A nanobody against a thioredoxin-like fold protein

A phenylalanine in a loop near the target's C-terminus was the most distinctive residue of this site, its ring surrounded by side chains from several parts of the binder. The target was a thioredoxin-like fold domain-containing protein, possibly just one domain of it, and the binder was a nanobody of 119 residues. All structures and outcomes here came from computational prediction, and none was tested by experiment.

Target sequence: MQFVITTTFVRGYMSKKAVFYHAGCPVCVDAEKNVANALDRSRYSVEIVHLGEQKGRITEAEAAGVKSVPALVLEGQPFHINFGAGLDALK

Starting nanobody: QVQLQESGGGLVQAGGSLRLSCAASGTTSRIYYSGWYRQAPGKQREWVAGIAIDGRTGYADFVKGRFTISRDNAKNTVFLQMNSLKPEDTAVYYCNRLEFGPNVIYAPWGKGTQVTVSS

Numbering runs sequentially along each chain, without an antibody scheme. The phenylalanine was the target's F83, and at the start the binder's Y33, W47, A52 and R56 lay against it. Nearby, a target strand running through Q77, P78, F79 and H80 met the nanobody's framework, CDR1 and CDR3. CDR3 also reached the target's helical V35 and A38, while framework D61 formed a salt bridge with the target's K67. Each variant was built on, and compared with, the best design so far, called the incumbent.

For I51V/G58D, both in CDR2, the prediction was a setback. Binder position 51 only grazed the target's F83, whether it held isoleucine or valine. G58 had also grazed that ring, and the aspartate now pressed against it. A carboxylate is a poor partner for an aromatic face, which may explain the loss, although the two replacements could not be separated. The starting design remained the incumbent.

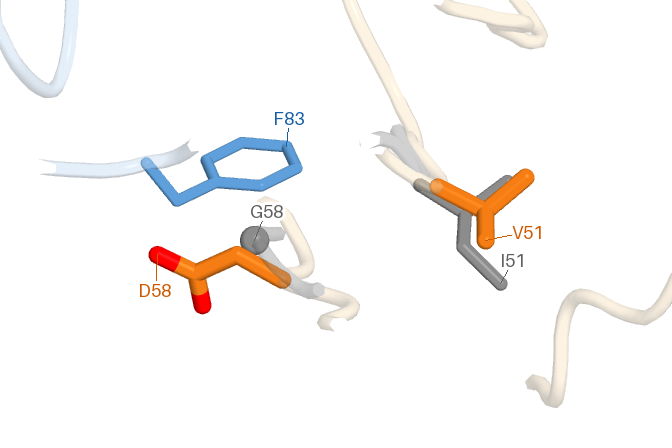
G58D and I51V near the target's F83, with old side chains in gray, new ones in orange and target residues in blue. Each close-up shows one of several predicted models, with close polar atoms joined by dashes; some don't hold up in repeat predictions, and the text doesn't count them.

With G58A/L98Q introduced, binding was predicted to weaken greatly. The variant could not be placed reliably on the target, so there were no new contacts to read. In the incumbent, L98 of CDR3 rested on the target's L72 and F79, a hydrophobic patch with little to offer a polar amide. Alanine also added a methyl group where G58 skirted F83. Either replacement could have been responsible, and both were dropped.

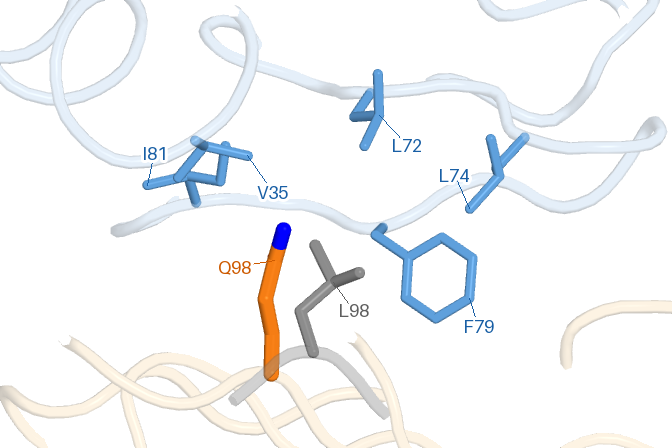
L98Q beside the target's V35, L72, L74, F79 and I81.

R56S, in CDR2, made predicted binding stronger. The arginine had leaned on the target's F83. Serine kept that contact and added a hydrogen bond to the F83 backbone. A short hydroxyl side chain can plausibly reach a nearby backbone group without the cost of ordering a long, flexible one. This variant became the incumbent.

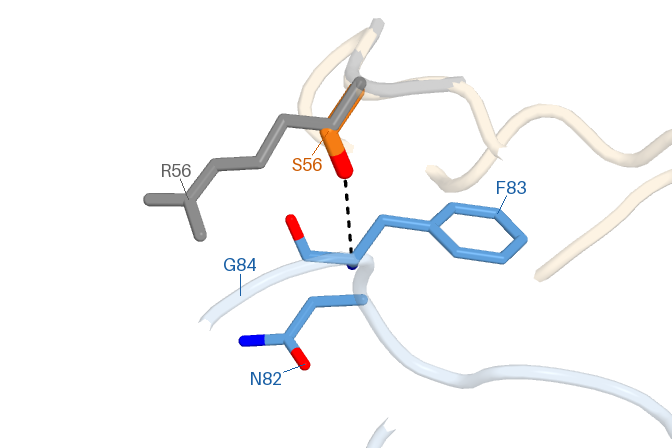
R56S next to the target's N82, F83 and G84.

For Y32L/Y106N, the computed ranking was better. In CDR1, Y32 had hydrogen-bonded to the backbone of the target's N34 and rested on V35, whereas leucine only brushed V35. In CDR3, Y106 had lain against the target's Y44, L74 and F79. Asparagine stayed against L74 and F79 and formed a hydrogen bond with Y44.

Other contacts appeared as well. The binder's Y33 hydrogen-bonded to the target's H80, N103 settled against the target's D40, and V104 made a backbone-to-backbone hydrogen bond with D40. Removing two bulky rings may have let the loops sit closer, but neither replacement could be credited alone. Both joined S56 in the new incumbent.

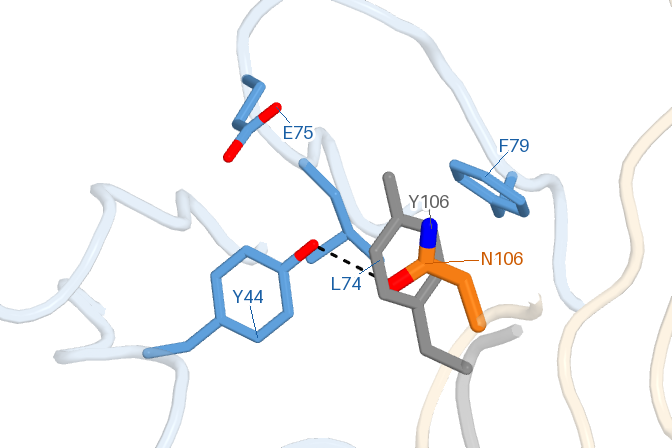
Y106N among the target's Y44, L74, E75 and F79.

I53Y brought a predicted loss of affinity. I53, in CDR2, had no consistent contact with the target, and tyrosine managed only a glancing one with the target's I81. Meanwhile CDR3 loosened from the target's D40, losing the V104 backbone hydrogen bond and the I105 contact. The larger ring may have shifted the binder while gaining almost nothing itself. The incumbent kept I53.

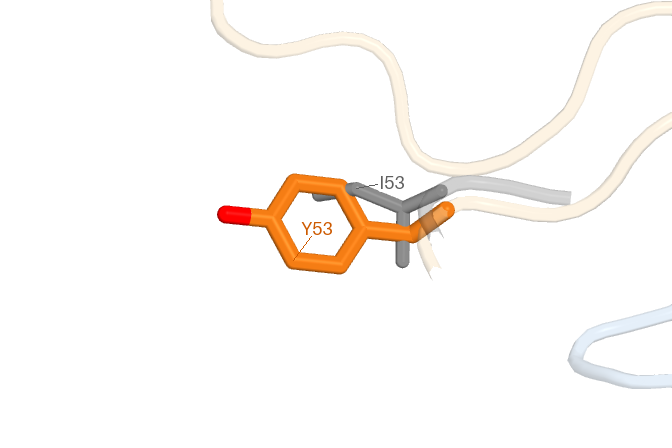
I53Y, with no target residue close enough to be drawn.

The modelled effect of I51V/S56R on binding was negative. Binder position 51 again just brushed the target's F83. The restored arginine still lay on F83, but its hydrogen bond went to the backbone of N82, where serine's had gone to that of F83. This agreed with the earlier preference for serine, though valine may have contributed. Neither replacement was kept.

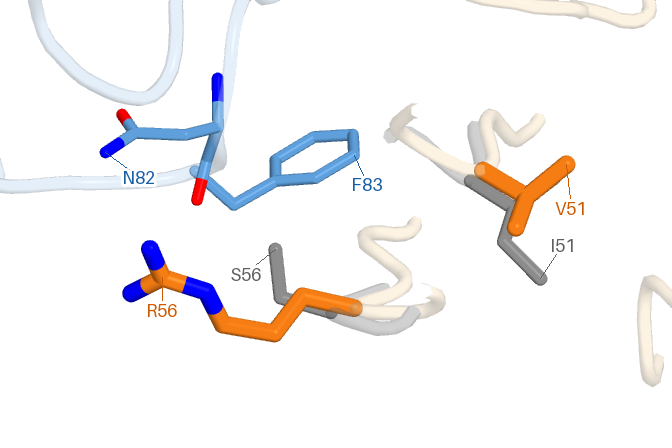
S56R and I51V near the target's N82 and F83.

I105L, in CDR3, amounted to a neutral change in predicted binding. Isoleucine had rested against the target's D40, R43 and Y44, while leucine held no lasting contact. That so little followed suggests these side-chain contacts were worth little, a reminder that touching the target and contributing to binding are different things. The incumbent stayed as it was.

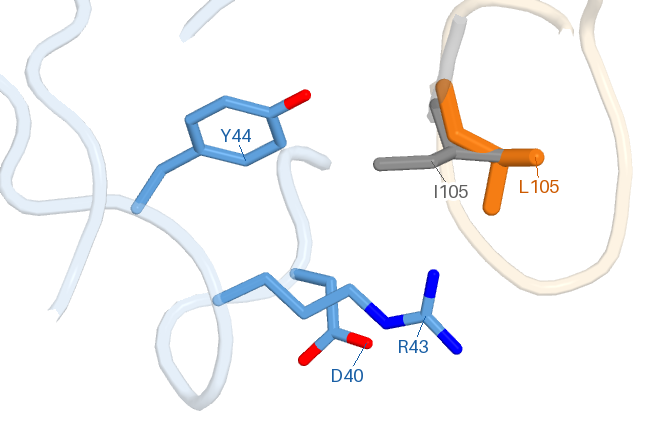
I105L beside the target's D40, R43 and Y44.

When G58Y was introduced, binding was expected to weaken sharply. Glycine had sat at the very edge of the target's F83, and with tyrosine no dependable complex emerged. An added ring might in principle stack on a phenylalanine, but there was probably no room for one here. Glycine may also have allowed a backbone shape that the binder needed. The replacement was discarded.

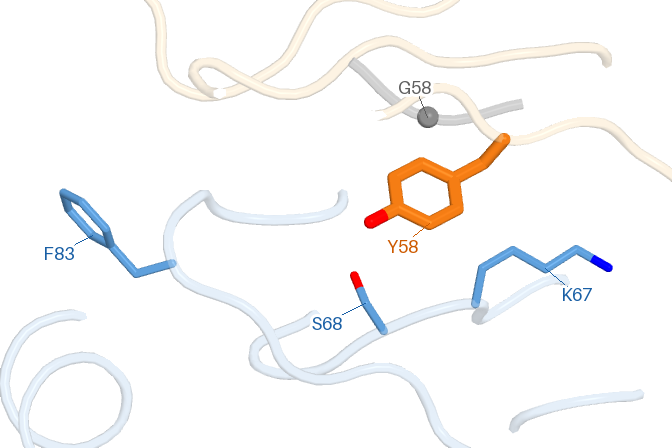
G58Y with the target's K67, S68 and F83.

I51M made computed binding weaker. Methionine skimmed the target's F83 just as isoleucine had, yet the binder lost the S56 hydrogen bond to F83, the V104 backbone bond to D40 and the I105 contact with D40. This position usually points into a nanobody's core, so a differently shaped side chain may have disturbed the support for CDR2. I51 was retained.

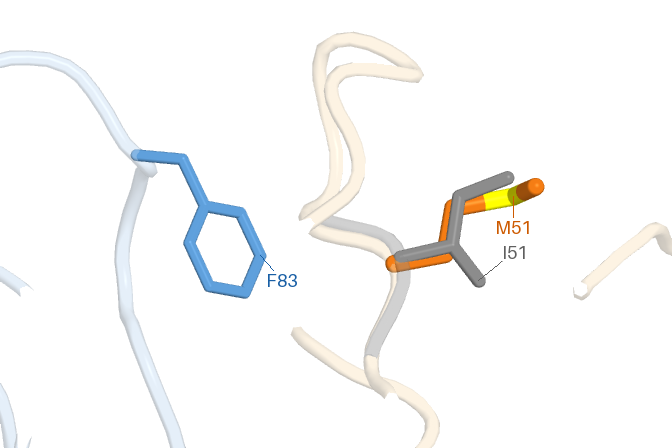
I51M near the target's F83.

For V104E, the prediction was much worse. In CDR3, valine had nestled against the target's V35, A38 and L39, with its backbone hydrogen-bonded to A38 and D40. Glutamate gave up this arrangement and brought a negative charge close to D40, itself negative. The binder's I105 moved onto V35 and A38, and A107 reached F79, but the Y33 bond to H80 and the N103 and I105 contacts with D40 disappeared. Charge repulsion and the loss of a hydrophobic anchor probably both mattered. The incumbent was unchanged.

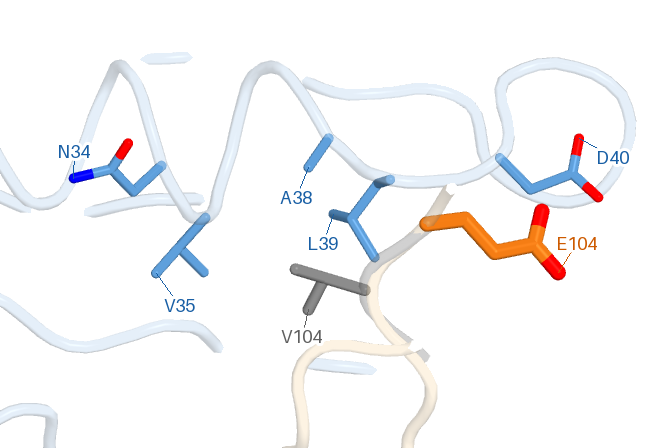
V104E among the target's N34, V35, A38, L39 and D40.

A52R led to a predicted drop in affinity. This CDR2 alanine had touched the target's N82. Arginine reached further, lying along I81 and N82 and hydrogen-bonding to the backbone of H80. The binder's Y33 gained a contact with I81, and N106 gained hydrogen bonds with Y44 and E75. However, both Y33 and W47 came away from F83, and Y33 lost its bond to H80. The new contacts apparently could not repay the disruption of the aromatic cluster, and A52 stayed.

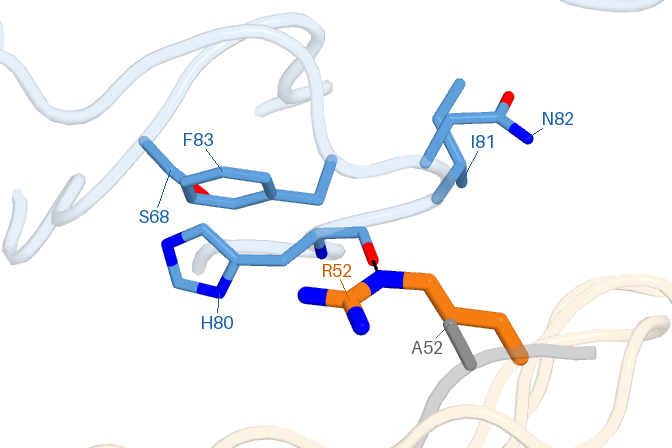
A52R with the target's S68, H80, I81, N82 and F83.

The predicted effect of G58R was strongly negative. Where glycine had lightly touched the target's F83, arginine left the binder without a trustworthy placement. A flexible, charged side chain thus fared as poorly as tyrosine's rigid ring, which pointed to limited space or a need for glycine's backbone freedom. The incumbent kept G58.

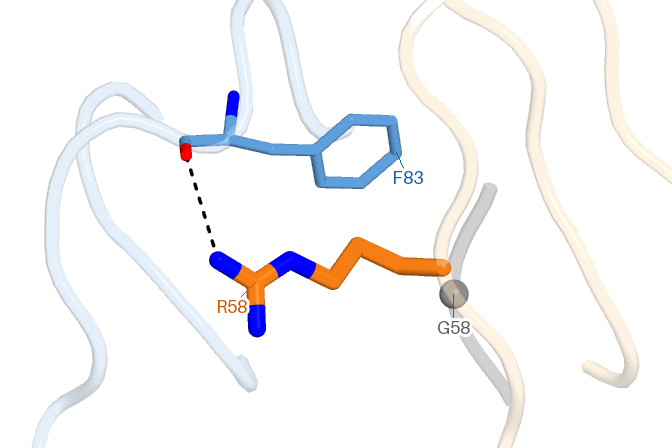
G58R beside the target's F83.

P102G/N103G, in CDR3, came out as a large setback in the modelling. Binder position 102 had no stable target contact before or after. N103 had rested on the target's D40, and glycine made a backbone-to-backbone hydrogen bond there instead. New contacts formed from the binder's D54 to N82, F100 to A38 and I105 to L39. Against that, V104 left V35, and the hydrogen bonds from Y33 to H80 and from R45 to Q77 were lost. Adjacent glycines in place of a rigid proline and its neighbour probably left the loop too free to hold its shape. The pair was not carried forward.

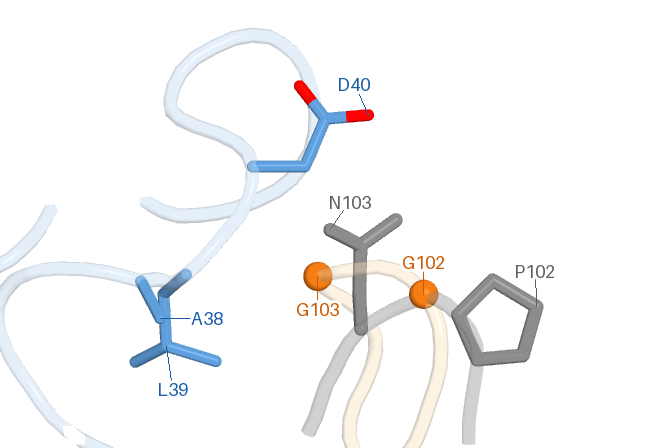
N103G and P102G near the target's A38, L39 and D40.

With I53Y/N103G in the binder, binding was predicted to weaken. Tyrosine again only grazed the target's I81, and G103 traded asparagine's contact with D40 for a faint one with A38. The V104 backbone bond to D40 was lost, as were the I105 contacts with D40 and R43. The result resembled I53Y alone, so the glycine's share was unclear. It did hint that the larger loss with P102G/N103G involved the missing proline. The incumbent stood.

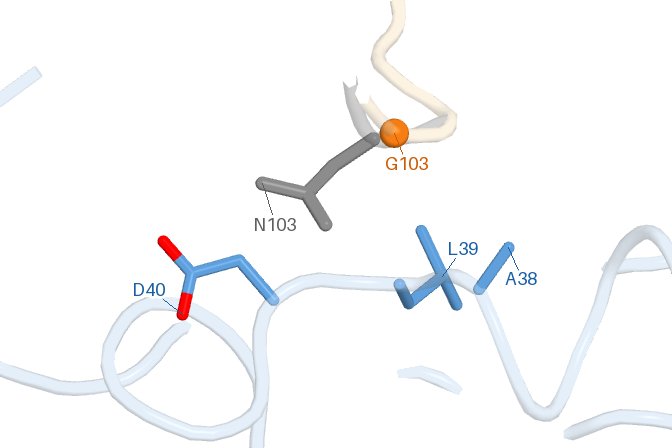
N103G beside the target's A38, L39 and D40.

G50D made modelled binding far weaker. G50, at the start of CDR2, had just reached the target's F83, and the aspartate variant gave no credible bound structure. A likely reason is that it forced both bulk and charge into a tight space beside the ring. The replacement was dropped.

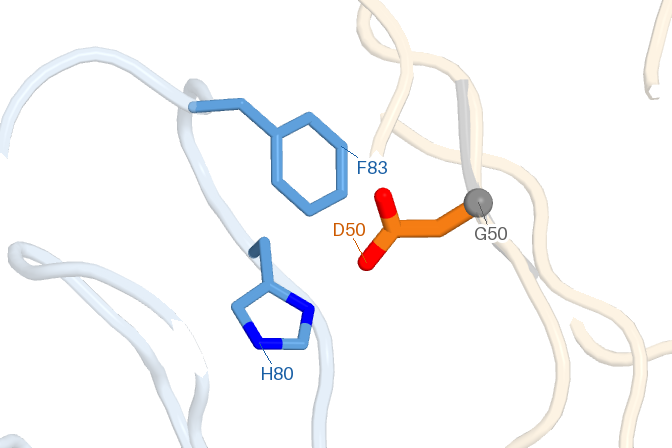
G50D laid onto the incumbent's pose, with the target's H80 and F83.

For G58L/I105L, the computed result was far worse. L58 pressed against the target's K67, H80 and F83, much more than glycine had touched, while L105 kept only a slight contact with Y44. The binder's W47 lost its hold on F83, and the hydrogen bonds from S56 to F83 and from Y33 to H80 disappeared. Since I105L alone had been neutral, G58L was the likely cause, apparently intruding on a surface that W47 already served. Neither replacement was adopted.

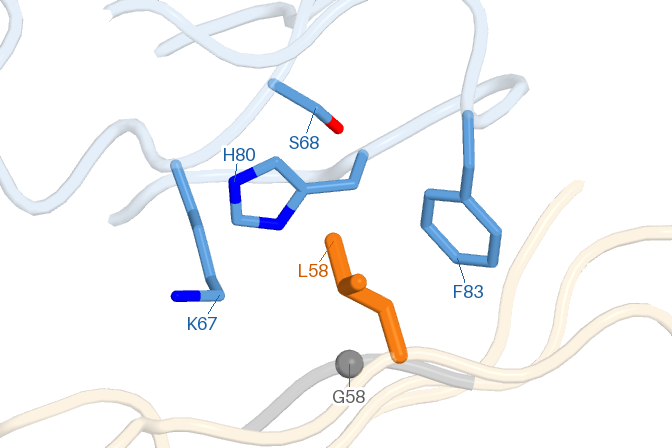
G58L among the target's K67, S68, H80 and F83.

The best design overall therefore carried Y32L/R56S/Y106N. It ranked far above the starting nanobody, and its interface was predicted with confidence.

Final nanobody: QVQLQESGGGLVQAGGSLRLSCAASGTTSRILYSGWYRQAPGKQREWVAGIAIDGSTGYADFVKGRFTISRDNAKNTVFLQMNSLKPEDTAVYYCNRLEFGPNVINAPWGKGTQVTVSS

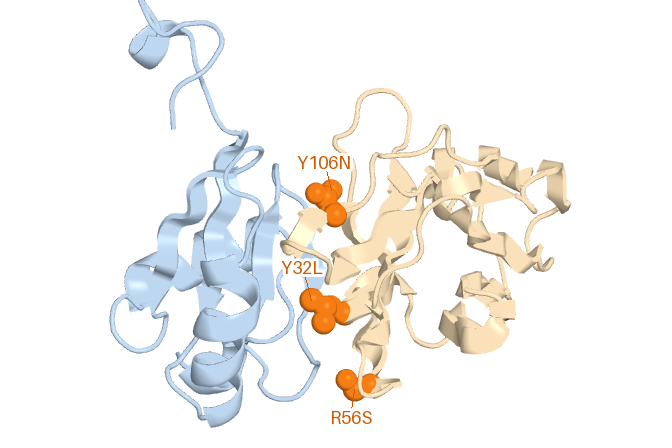
The whole final complex, with the target in pale blue, the binder in pale orange and side chains that differ from the start as orange spheres.

The predictions favored a binder that surrounded the target's H80 and F83 with aromatic side chains, Y33 and W47, and offered the F83 backbone a small hydrogen-bonding residue, S56. They favored keeping glycine at binder positions 50 and 58, alanine at 52 and isoleucine at 51 and 53. Every variant with a side chain at 58 ranked lower, though the contacts did not explain why the one with aspartate suffered least.

In CDR3, the predictions favored a small hydrophobic residue at 104, against the target's V35, A38 and L39, with its backbone bonded to A38 and D40. They also favored keeping P102 and N103 together and, on less direct evidence, L98 against the target's L72 and F79. Asparagine at 106, bonded to the target's Y44, was preferred in combination with leucine at 32, while position 105 tolerated leucine. The framework supplied the rest, with Y37, R45 and W109 at the target's Q77 and P78 and D61 paired with K67, although these positions were never varied. The changes to avoid, by these predictions, were added bulk or charge around F83, a negative charge near D40, and a more flexible CDR3 tip.